# A helical minibinder against a Demequina sigma factor

The starting design is a 74-residue minibinder that lays two helices against a sigma-70 family RNA polymerase sigma factor from Demequina.

Target sequence: MSDQQILAALHAQALPRLGSHAYALTGSYSAAEELVQAAIVKAFSRKRGFRDVAGAEAYVRAAIRTLHLDALRRQARWTGALPVLAREESVDDGTAAVDGADLVARGMATLAPRVRTAIALRYIEDLTVADIAHAMRISEGTVKGYLKEGRARLGSLWGVEAVDDDEVVEVREVRR

Starting binder: MRRSREELREEALEEIREMIAEALEMFIQALKRLDDDDDDDDDDDDDEELLRLLEAGLKGILKGWWAYQMAQSR

Co-folded model of the target and the binder:
Amino acid sequence: MSDQQILAALHAQALPRLGSHAYALTGSYSAAEELVQAAIVKAFSRKRGFRDVAGAEAYVRAAIRTLHLDALRRQARWTGALPVLAREESVDDGTAAVDGADLVARGMATLAPRVRTAIALRYIEDLTVADIAHAMRISEGTVKGYLKEGRARLGSLWGVEAVDDDEVVEVREVRR
Amino acid sequence: MRRSREELREEALEEIREMIAEALEMFIQALKRLDDDDDDDDDDDDDEELLRLLEAGLKGILKGWWAYQMAQSR
């Protein structure tokens, strides 16, 4: 297949997966959409000779990761790490049962960008701690710290959603 | 033209949502056990097994959520 045919098939077959991957990293649907578009442009801006759609998808997923990590590093340098006010639509309570997928999406959105990225790479992409450290250009100890923080934060947030109204979930505090 | 392919996809999505909810509950219970057992140090190698269960649960939650998102085809 030509790269043009592969691009068309990628849009038809893989766009939701790529979007979900980008959302896991960015915590924002609008940012995810922009990231996917940028990654596809990067992947197909040159002749690559992809053999099939699966190879192209894998390349675009890697490009999404690379572009996201580059953006994270640029934000830190510019000190413009302003919290992105992602407008999340609240559940309208039309649902009687808790929507676990929506709960997970919201929890991921509350994580600090580096913590969210580490969690997504570790548990969605199955990268080892060493691979994550290499990709994020940080130490393995820092990755482990992000993972521990992410697990604790998600547990606290999801635990509050599961508790009726008896108790406030206590967050472990460190003096200074 | 039956709608069974779409109905099977929706059933699979619903099963994945139930698995996510179940995994969420198990993850929360494991996290509460870690908090309960932390009566001495904040670093406790005796909790290594509990931490592995917590990580496995979180992995199941996030991979299930990932699969759900991918199956929505939007």

The binder's first helix rests Leu24 and Phe27 on target Trp158. Its second helix sets Leu58, Ile61, Leu62 and Trp65 along a nonpolar surface that includes target Val104, Met108 and Tyr123, with salt bridges nearby. All structures and binding effects described here come from computation, not measurement.

Each variant makes replacements in the parent, the best binder so far.

## 1. Leucine 62 to glutamine

Binder Leu62 sits against target Met108, Tyr123 and Ile124. The replacement reduces predicted target engagement, so the parent stays. The variant cannot be placed reliably, plausibly because glutamine's amide gives up water without finding polar partners in this greasy patch.

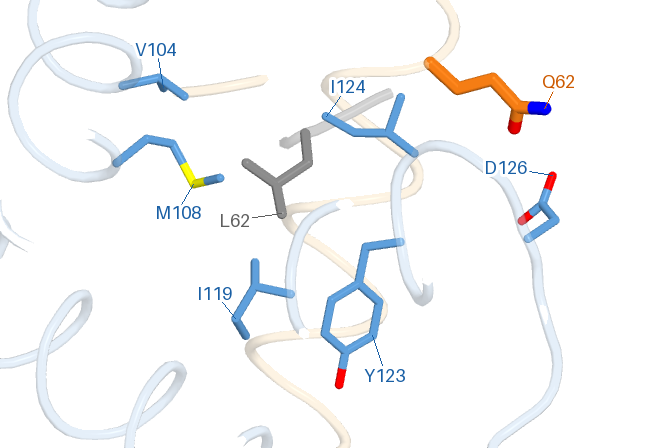
Leucine 62 (gray) to glutamine (orange), overlaid on the parent's pose, with target residues including Met108, Tyr123 and Ile124 in blue. In every panel, a dashed line is a polar contact in that particular model; the text goes by what most predictions agree on, which may be fewer bonds.

## 2. Lysine 59 to leucine, serine 73 to leucine

Binder Lys59 touches target Tyr123 and pairs with Asp126, but lies near the target's like-charged Arg122. Binder Ser73 grazes target Pro16. For these replacements, the predicted verdict is unfavorable, and neither is kept. No dependable pose emerges. A branched leucine may fit poorly at either site, but the two effects cannot be separated.

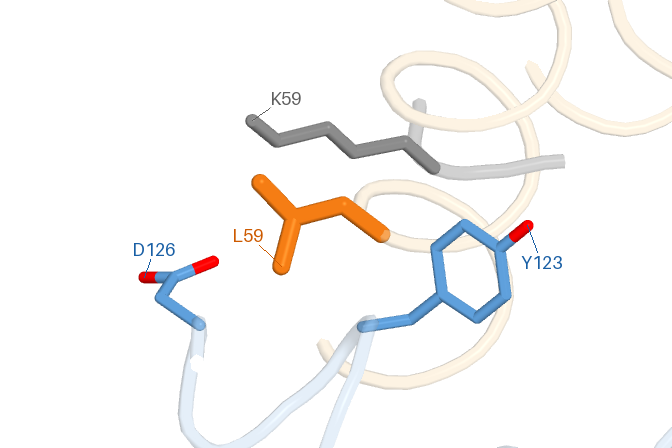
Lysine 59 to leucine, with target Tyr123 and Asp126.

## 3. Tyrosine 68 to phenylalanine, serine 73 to alanine

Late in the second helix, Tyr68 rests on target Ala101, while Ser73 just reaches target Pro16. With both replaced, modelled binding is about the same, and the parent stays. Phe68 keeps the contact, suggesting that the hydroxyl matters little. Ala73 settles against the proline and binder Glu55 gains a hydrogen bond to target Tyr123, without evident benefit.

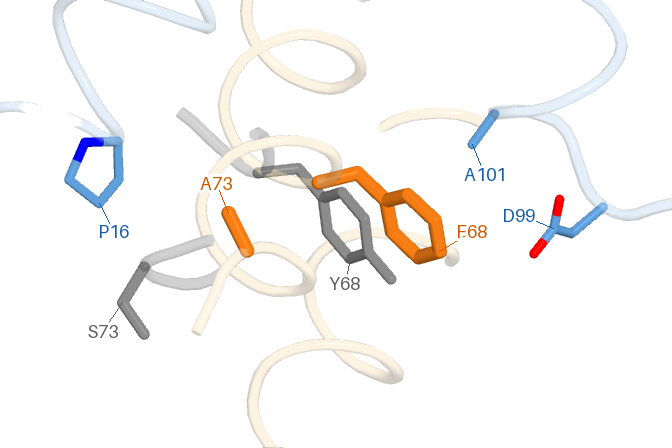
Tyrosine 68 to phenylalanine and serine 73 to alanine, with target Pro16, Asp99 and Ala101.

## 4. Lysine 59 to alanine, methionine 70 to alanine

Binder Lys59 lies among target Arg122, Tyr123 and Asp126, and Met70 leans on target Arg17. Predicted engagement improves, and this variant becomes the parent.

The alanines still touch target Tyr123 and Arg17. Binder Glu55 gains its hydrogen bond to target Tyr123 and Lys63 reaches target Ile124, while Trp65 loses a hydrogen bond to the backbone of target Ala101. Shedding flexible side chains and a charge repulsion may outweigh the lost salt bridge, though neither replacement can take sole credit.

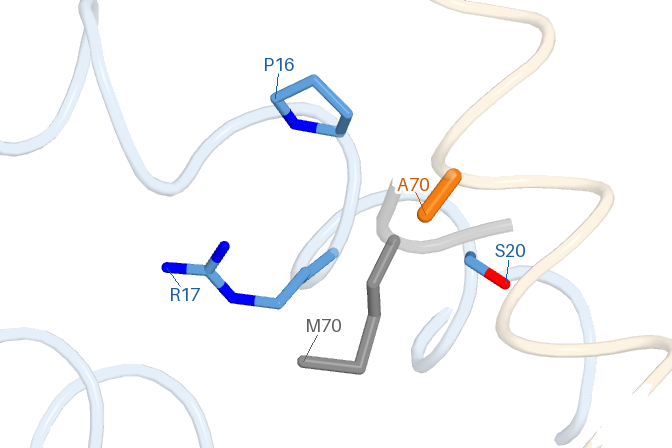
Methionine 70 to alanine, with target Pro16, Arg17 and Ser20.

## 5. Leucine 24 to aspartate, glutamate 25 to lysine

In the first helix, Leu24 lies against target Trp158, whereas Glu25 has no lasting contact. The computed verdict on this pair is unfavorable, and the parent stands. The variant has no trustworthy pose. Aspartate is the likelier cause, since a short, charged side chain makes a poor cover for an aromatic ring.

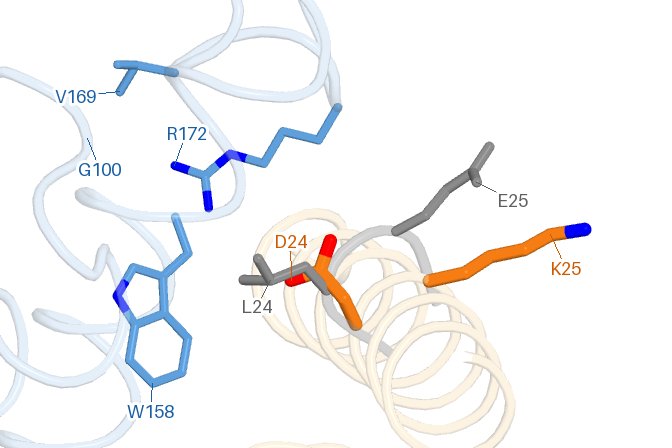
Leucine 24 to aspartate and glutamate 25 to lysine, with target Gly100, Trp158, Val169 and Arg172.

## 6. Tryptophan 66 to valine

Binder Trp66, in the second helix, contacts target Ser20, His21 and Ile124. With valine in place, predicted binding is far stronger, making this the new parent.

Val66 gives up target His21, keeps the other contacts and forms a hydrogen bond from its backbone to target Ser20. Binder Phe27 also reaches target Arg151. The bulky indole may have kept the binder from seating closely.

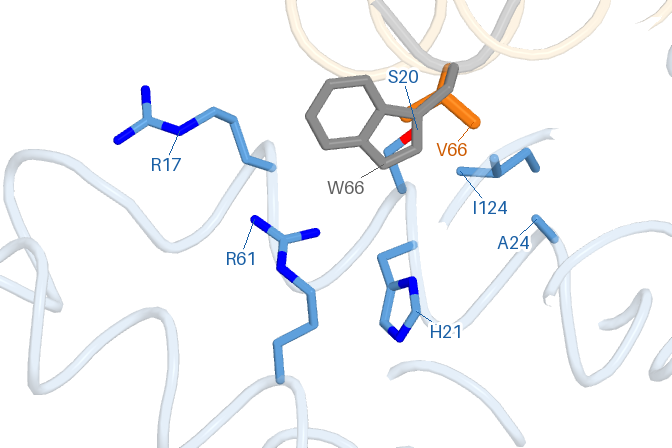
Tryptophan 66 to valine, with target Ser20, His21 and Ile124.

## 7. Isoleucine 28 to valine, leucine 31 to methionine, alanine 71 to valine

Binder Ile28 and Leu31 cover target Gly159 and Gly155 respectively, while Ala71 has no regular partner. The predicted verdict is favorable, and all three replacements carry forward. Val28 adds contact with target Trp158, Met31 only brushes the target, and Val71 stays clear. A smaller residue at 28 may sit better over the flat glycine surface, but its effect is not isolated.

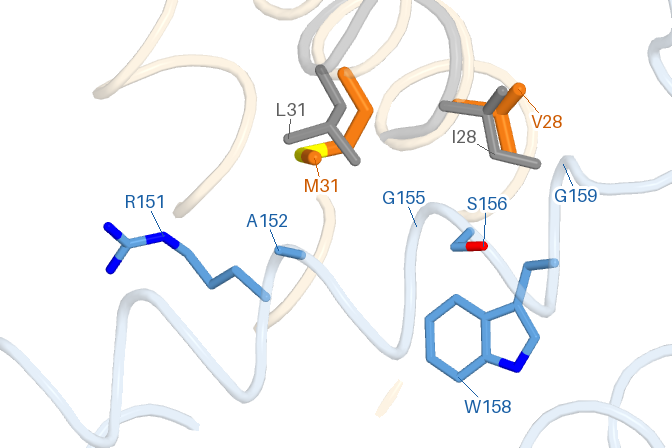
Isoleucine 28 to valine and leucine 31 to methionine, with target Gly155, Trp158 and Gly159.

## 8. Leucine 54 to isoleucine, leucine 62 to glutamate

Binder Leu54 touches target Arg151, and Leu62 nestles against target Met108 and Ile124. With these replacements, binding is expected to be far weaker, so both are dropped. No convincing pose is found. Burying a charge at 62 is the likely problem, although isoleucine could contribute.

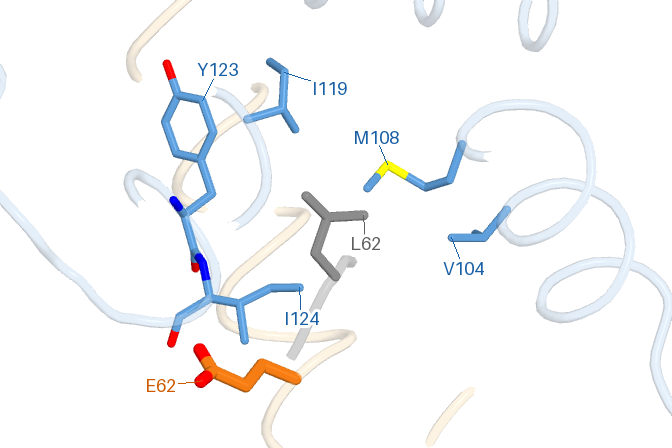
Leucine 62 to glutamate, overlaid on the parent's pose, with target Met108, Ile119 and Ile124.

## 9. Leucine 51 to tyrosine, tyrosine 68 to lysine, alanine 70 to phenylalanine

Binder Leu51 skims target Arg151, Tyr68 covers target Val98 and Ala101, and Ala70 meets target Pro16 and Arg17. Predicted engagement falls sharply, and the parent is retained.

Tyr51 remains peripheral, Lys68 loses target Val98, and Phe70 loses target Pro16. Binder Trp65 also leaves target Met108, and Val66 loses its backbone hydrogen bond. Despite some new contacts elsewhere, bulk at 70 or charge at 68 may unseat this end of the helix.

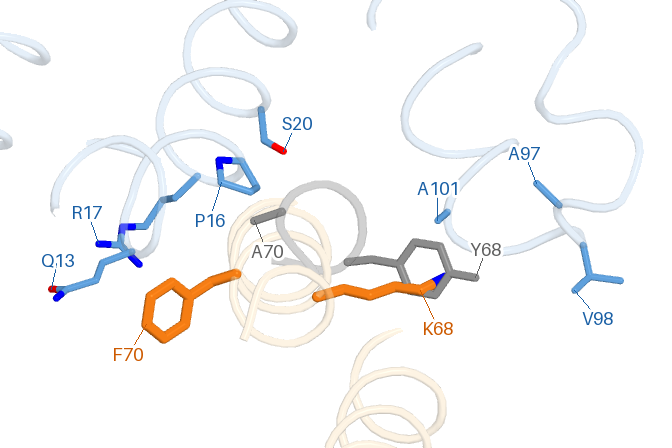
Alanine 70 to phenylalanine and tyrosine 68 to lysine, with target Pro16, Arg17, Val98 and Ala101.

## 10. Leucine 54 to alanine, serine 73 to alanine

Binder Leu54 leans on target Arg151, and Ser73 lightly touches target Pro16. The computed verdict is favorable, and the variant becomes the parent.

Ala54 loses steady contact, while Ala73 rests on the proline. Binder Met31 now packs against target Arg151, and Leu58 shifts from that arginine to target Leu154. Alanine's preference for helices and this repacking may both help. Ala73 also appeared in the neutral variant 3, but with a different parent and companion, so the credit stays undivided.

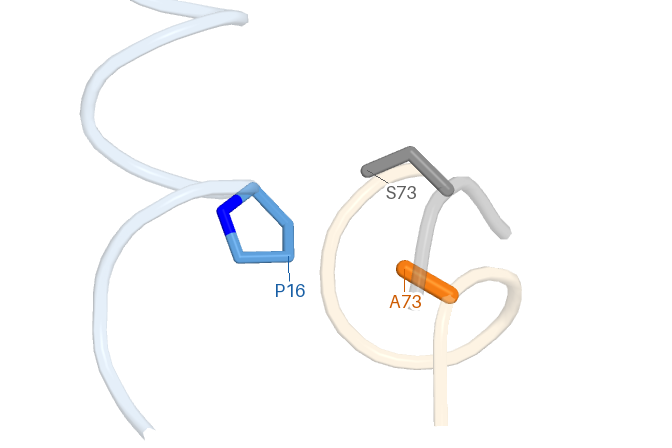
Serine 73 to alanine, with target Pro16.

## 11. Aspartate 38 to glutamate

Asp38 lies in the binder's acidic loop, without a persistent target contact. With glutamate there, predicted binding is about the same, and the parent stays. Glu38 finds no partner either, as seems reasonable for a swap that preserves charge outside the interface.

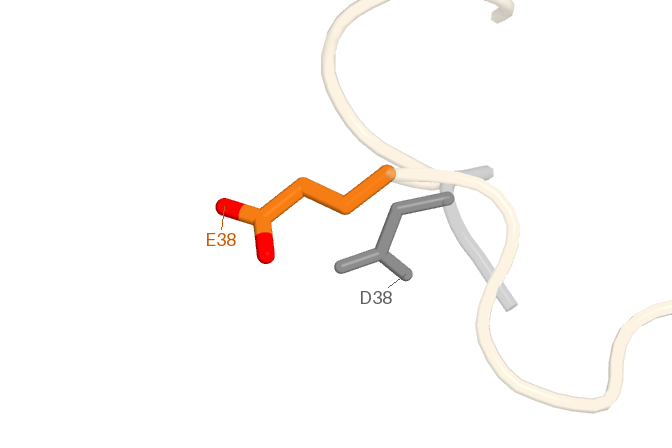
Aspartate 38 to glutamate, with no target residue near enough to draw.

## 12. Leucine 62 to glutamate

Binder Leu62 still contacts target Met108 and Ile124, and this time it changes alone. Modelled engagement is greatly reduced, leaving the parent in place. Again there is no reliable pose. Glutamate is thus sufficient for a large predicted loss, and together with glutamine it suggests that this patch rejects polar groups.

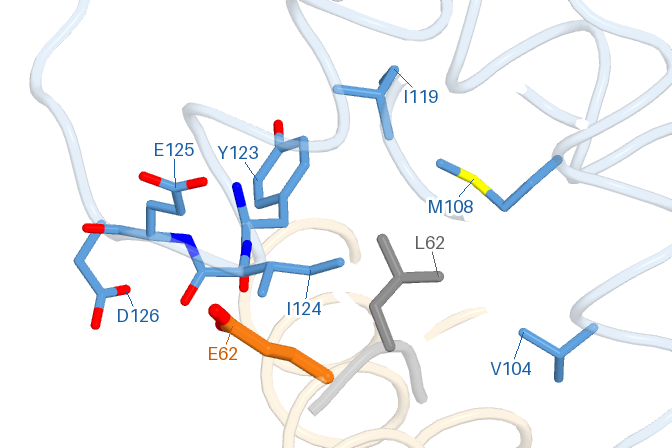
Leucine 62 to glutamate, overlaid on the parent's pose, with target Met108, Ile124, Glu125 and Asp126.

## 13. Leucine 24 to phenylalanine, arginine 33 to isoleucine, glutamate 55 to valine

Binder Leu24 touches target Trp158, and Arg33 has no stable contact. Binder Glu55 hydrogen-bonds to target Tyr123 and forms a salt bridge with target Arg151. The predicted verdict is strongly unfavorable, and nothing carries forward.

Phe24 adds target Leu103 and Val104, and Ile33 stays out of contact. Val55 still touches the tyrosine but can make neither polar interaction. That loss is a plausible cause, though crowding by phenylalanine is also possible.

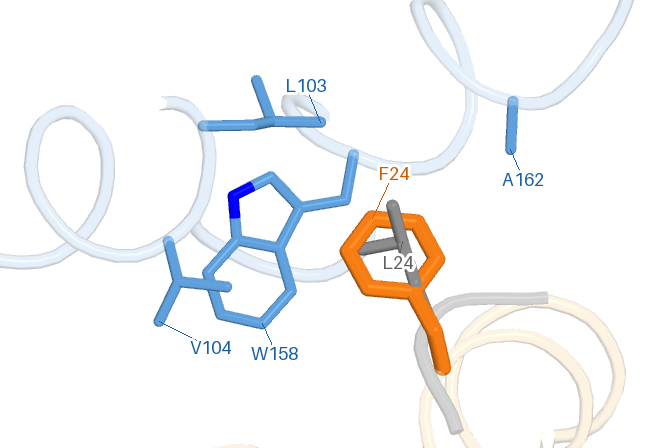
Leucine 24 to phenylalanine, with target Leu103, Val104 and Trp158.

## 14. Leucine 51 to lysine, leucine 58 to glycine, lysine 63 to alanine

Binder Leu51 meets target Arg151, and Leu58 fits among target Tyr123, Leu154 and Trp158. Binder Lys63 touches target Ile124 and pairs with target Asp126. With all three replaced, computed binding is far weaker, and the parent stands.

The variant's placement is uncertain, and each change could hurt. Lysine brings positive charge toward an arginine, glycine removes packing and loosens the helix, and alanine cannot form the salt bridge.

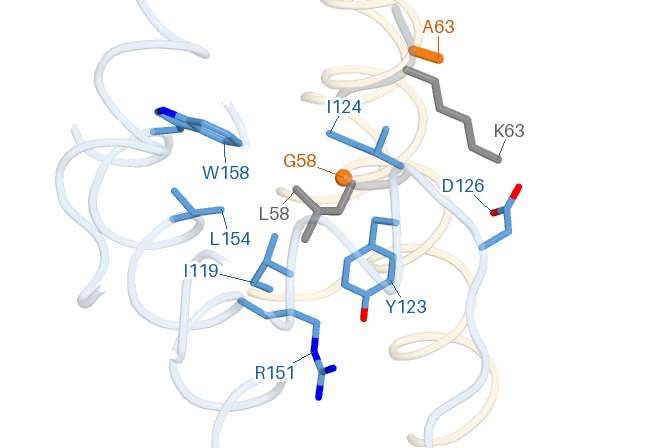
Leucine 58 to glycine and lysine 63 to alanine, overlaid on the parent's pose, with target Tyr123, Asp126, Leu154 and Trp158.

## 15. Aspartate 43 to asparagine, leucine 62 to phenylalanine, valine 66 to proline

Binder Asp43 is a loop residue without a target partner. Leu62 contacts target Met108 and Ile124, and Val66 contacts target Ser20 and Ile124. Predicted engagement drops steeply, so the parent is kept.

Asn43 remains free and Phe62 touches more of the nonpolar patch, but Pro66 hardly reaches the target. Binder Ala59 and Lys63 lose their packing against target Tyr123 and Ile124. Proline may distort the helix, or the larger ring may push it outward.

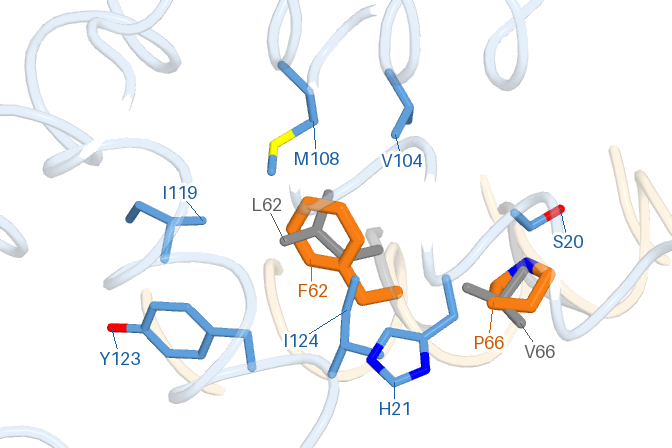
Leucine 62 to phenylalanine and valine 66 to proline, with target Ser20, Met108, Tyr123 and Ile124.

## 16. Glutamate 55 to lysine, alanine 59 to asparagine

Binder Glu55 makes polar bonds to target Tyr123 and Arg151, and Ala59 rests on the same tyrosine. The modelled verdict is unfavorable, and the parent stays. Lys55 touches both target residues but places like charge beside the arginine, while Asn59 only grazes target Tyr123 and Asp126. Trading attraction for repulsion probably contributes, perhaps along with looser packing at 59.

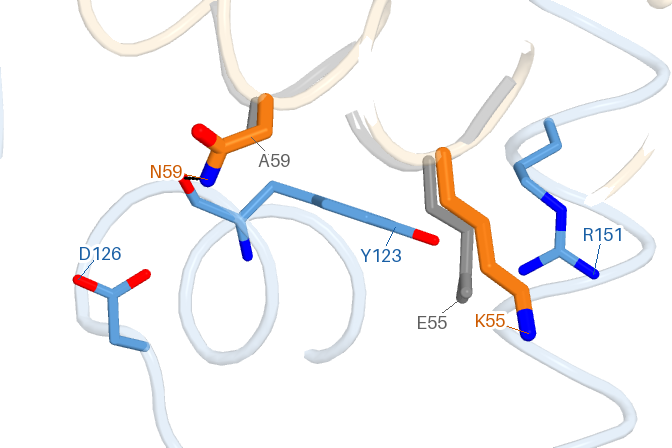
Glutamate 55 to lysine and alanine 59 to asparagine, with target Tyr123, Asp126 and Arg151.

## What this target wants from a binder

The best design is variant 10, predicted to bind far better than the start. It accumulates Val28, Met31, Ala54, Ala59, Val66, Ala70, Val71 and Ala73.

Final binder: MRRSREELREEALEEIREMIAEALEMFVQAMKRLDDDDDDDDDDDDDEELLRLAEAGLAGILKGWVAYQAVQAR

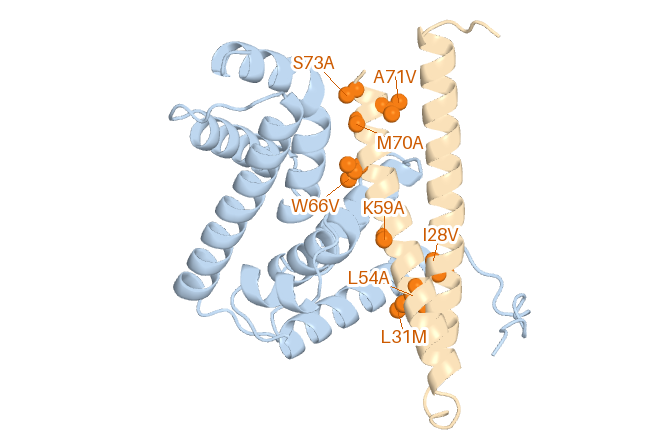
The final complex, with the target pale blue, the binder pale orange and side chains that differ from the start as orange spheres.

The predictions favor a continuous nonpolar face. Binder Leu24, Phe27, Val28, Leu58 and Ile61 surround target Trp158, and Leu62 meets target Met108 and Ile124. Binder Trp65, never replaced, spans target Tyr23, Ala101 and Val104. Beside this face, the favored designs keep complementary charges: Glu55 for target Arg151 and Lys63 for target Asp126.

They also favor compact side chains around that core. The clearest case is valine at binder position 66, while the alanines at 54, 59, 70 and 73 are supported only in combination.

Above all, the predictions argue against polar or charged residues at binder position 62. Less directly, they discourage aspartate at 24, loss of the acid at 55, glycine at 58, proline at 66 and a large ring at 70. A side chain that touches more of the target does not necessarily improve predicted binding.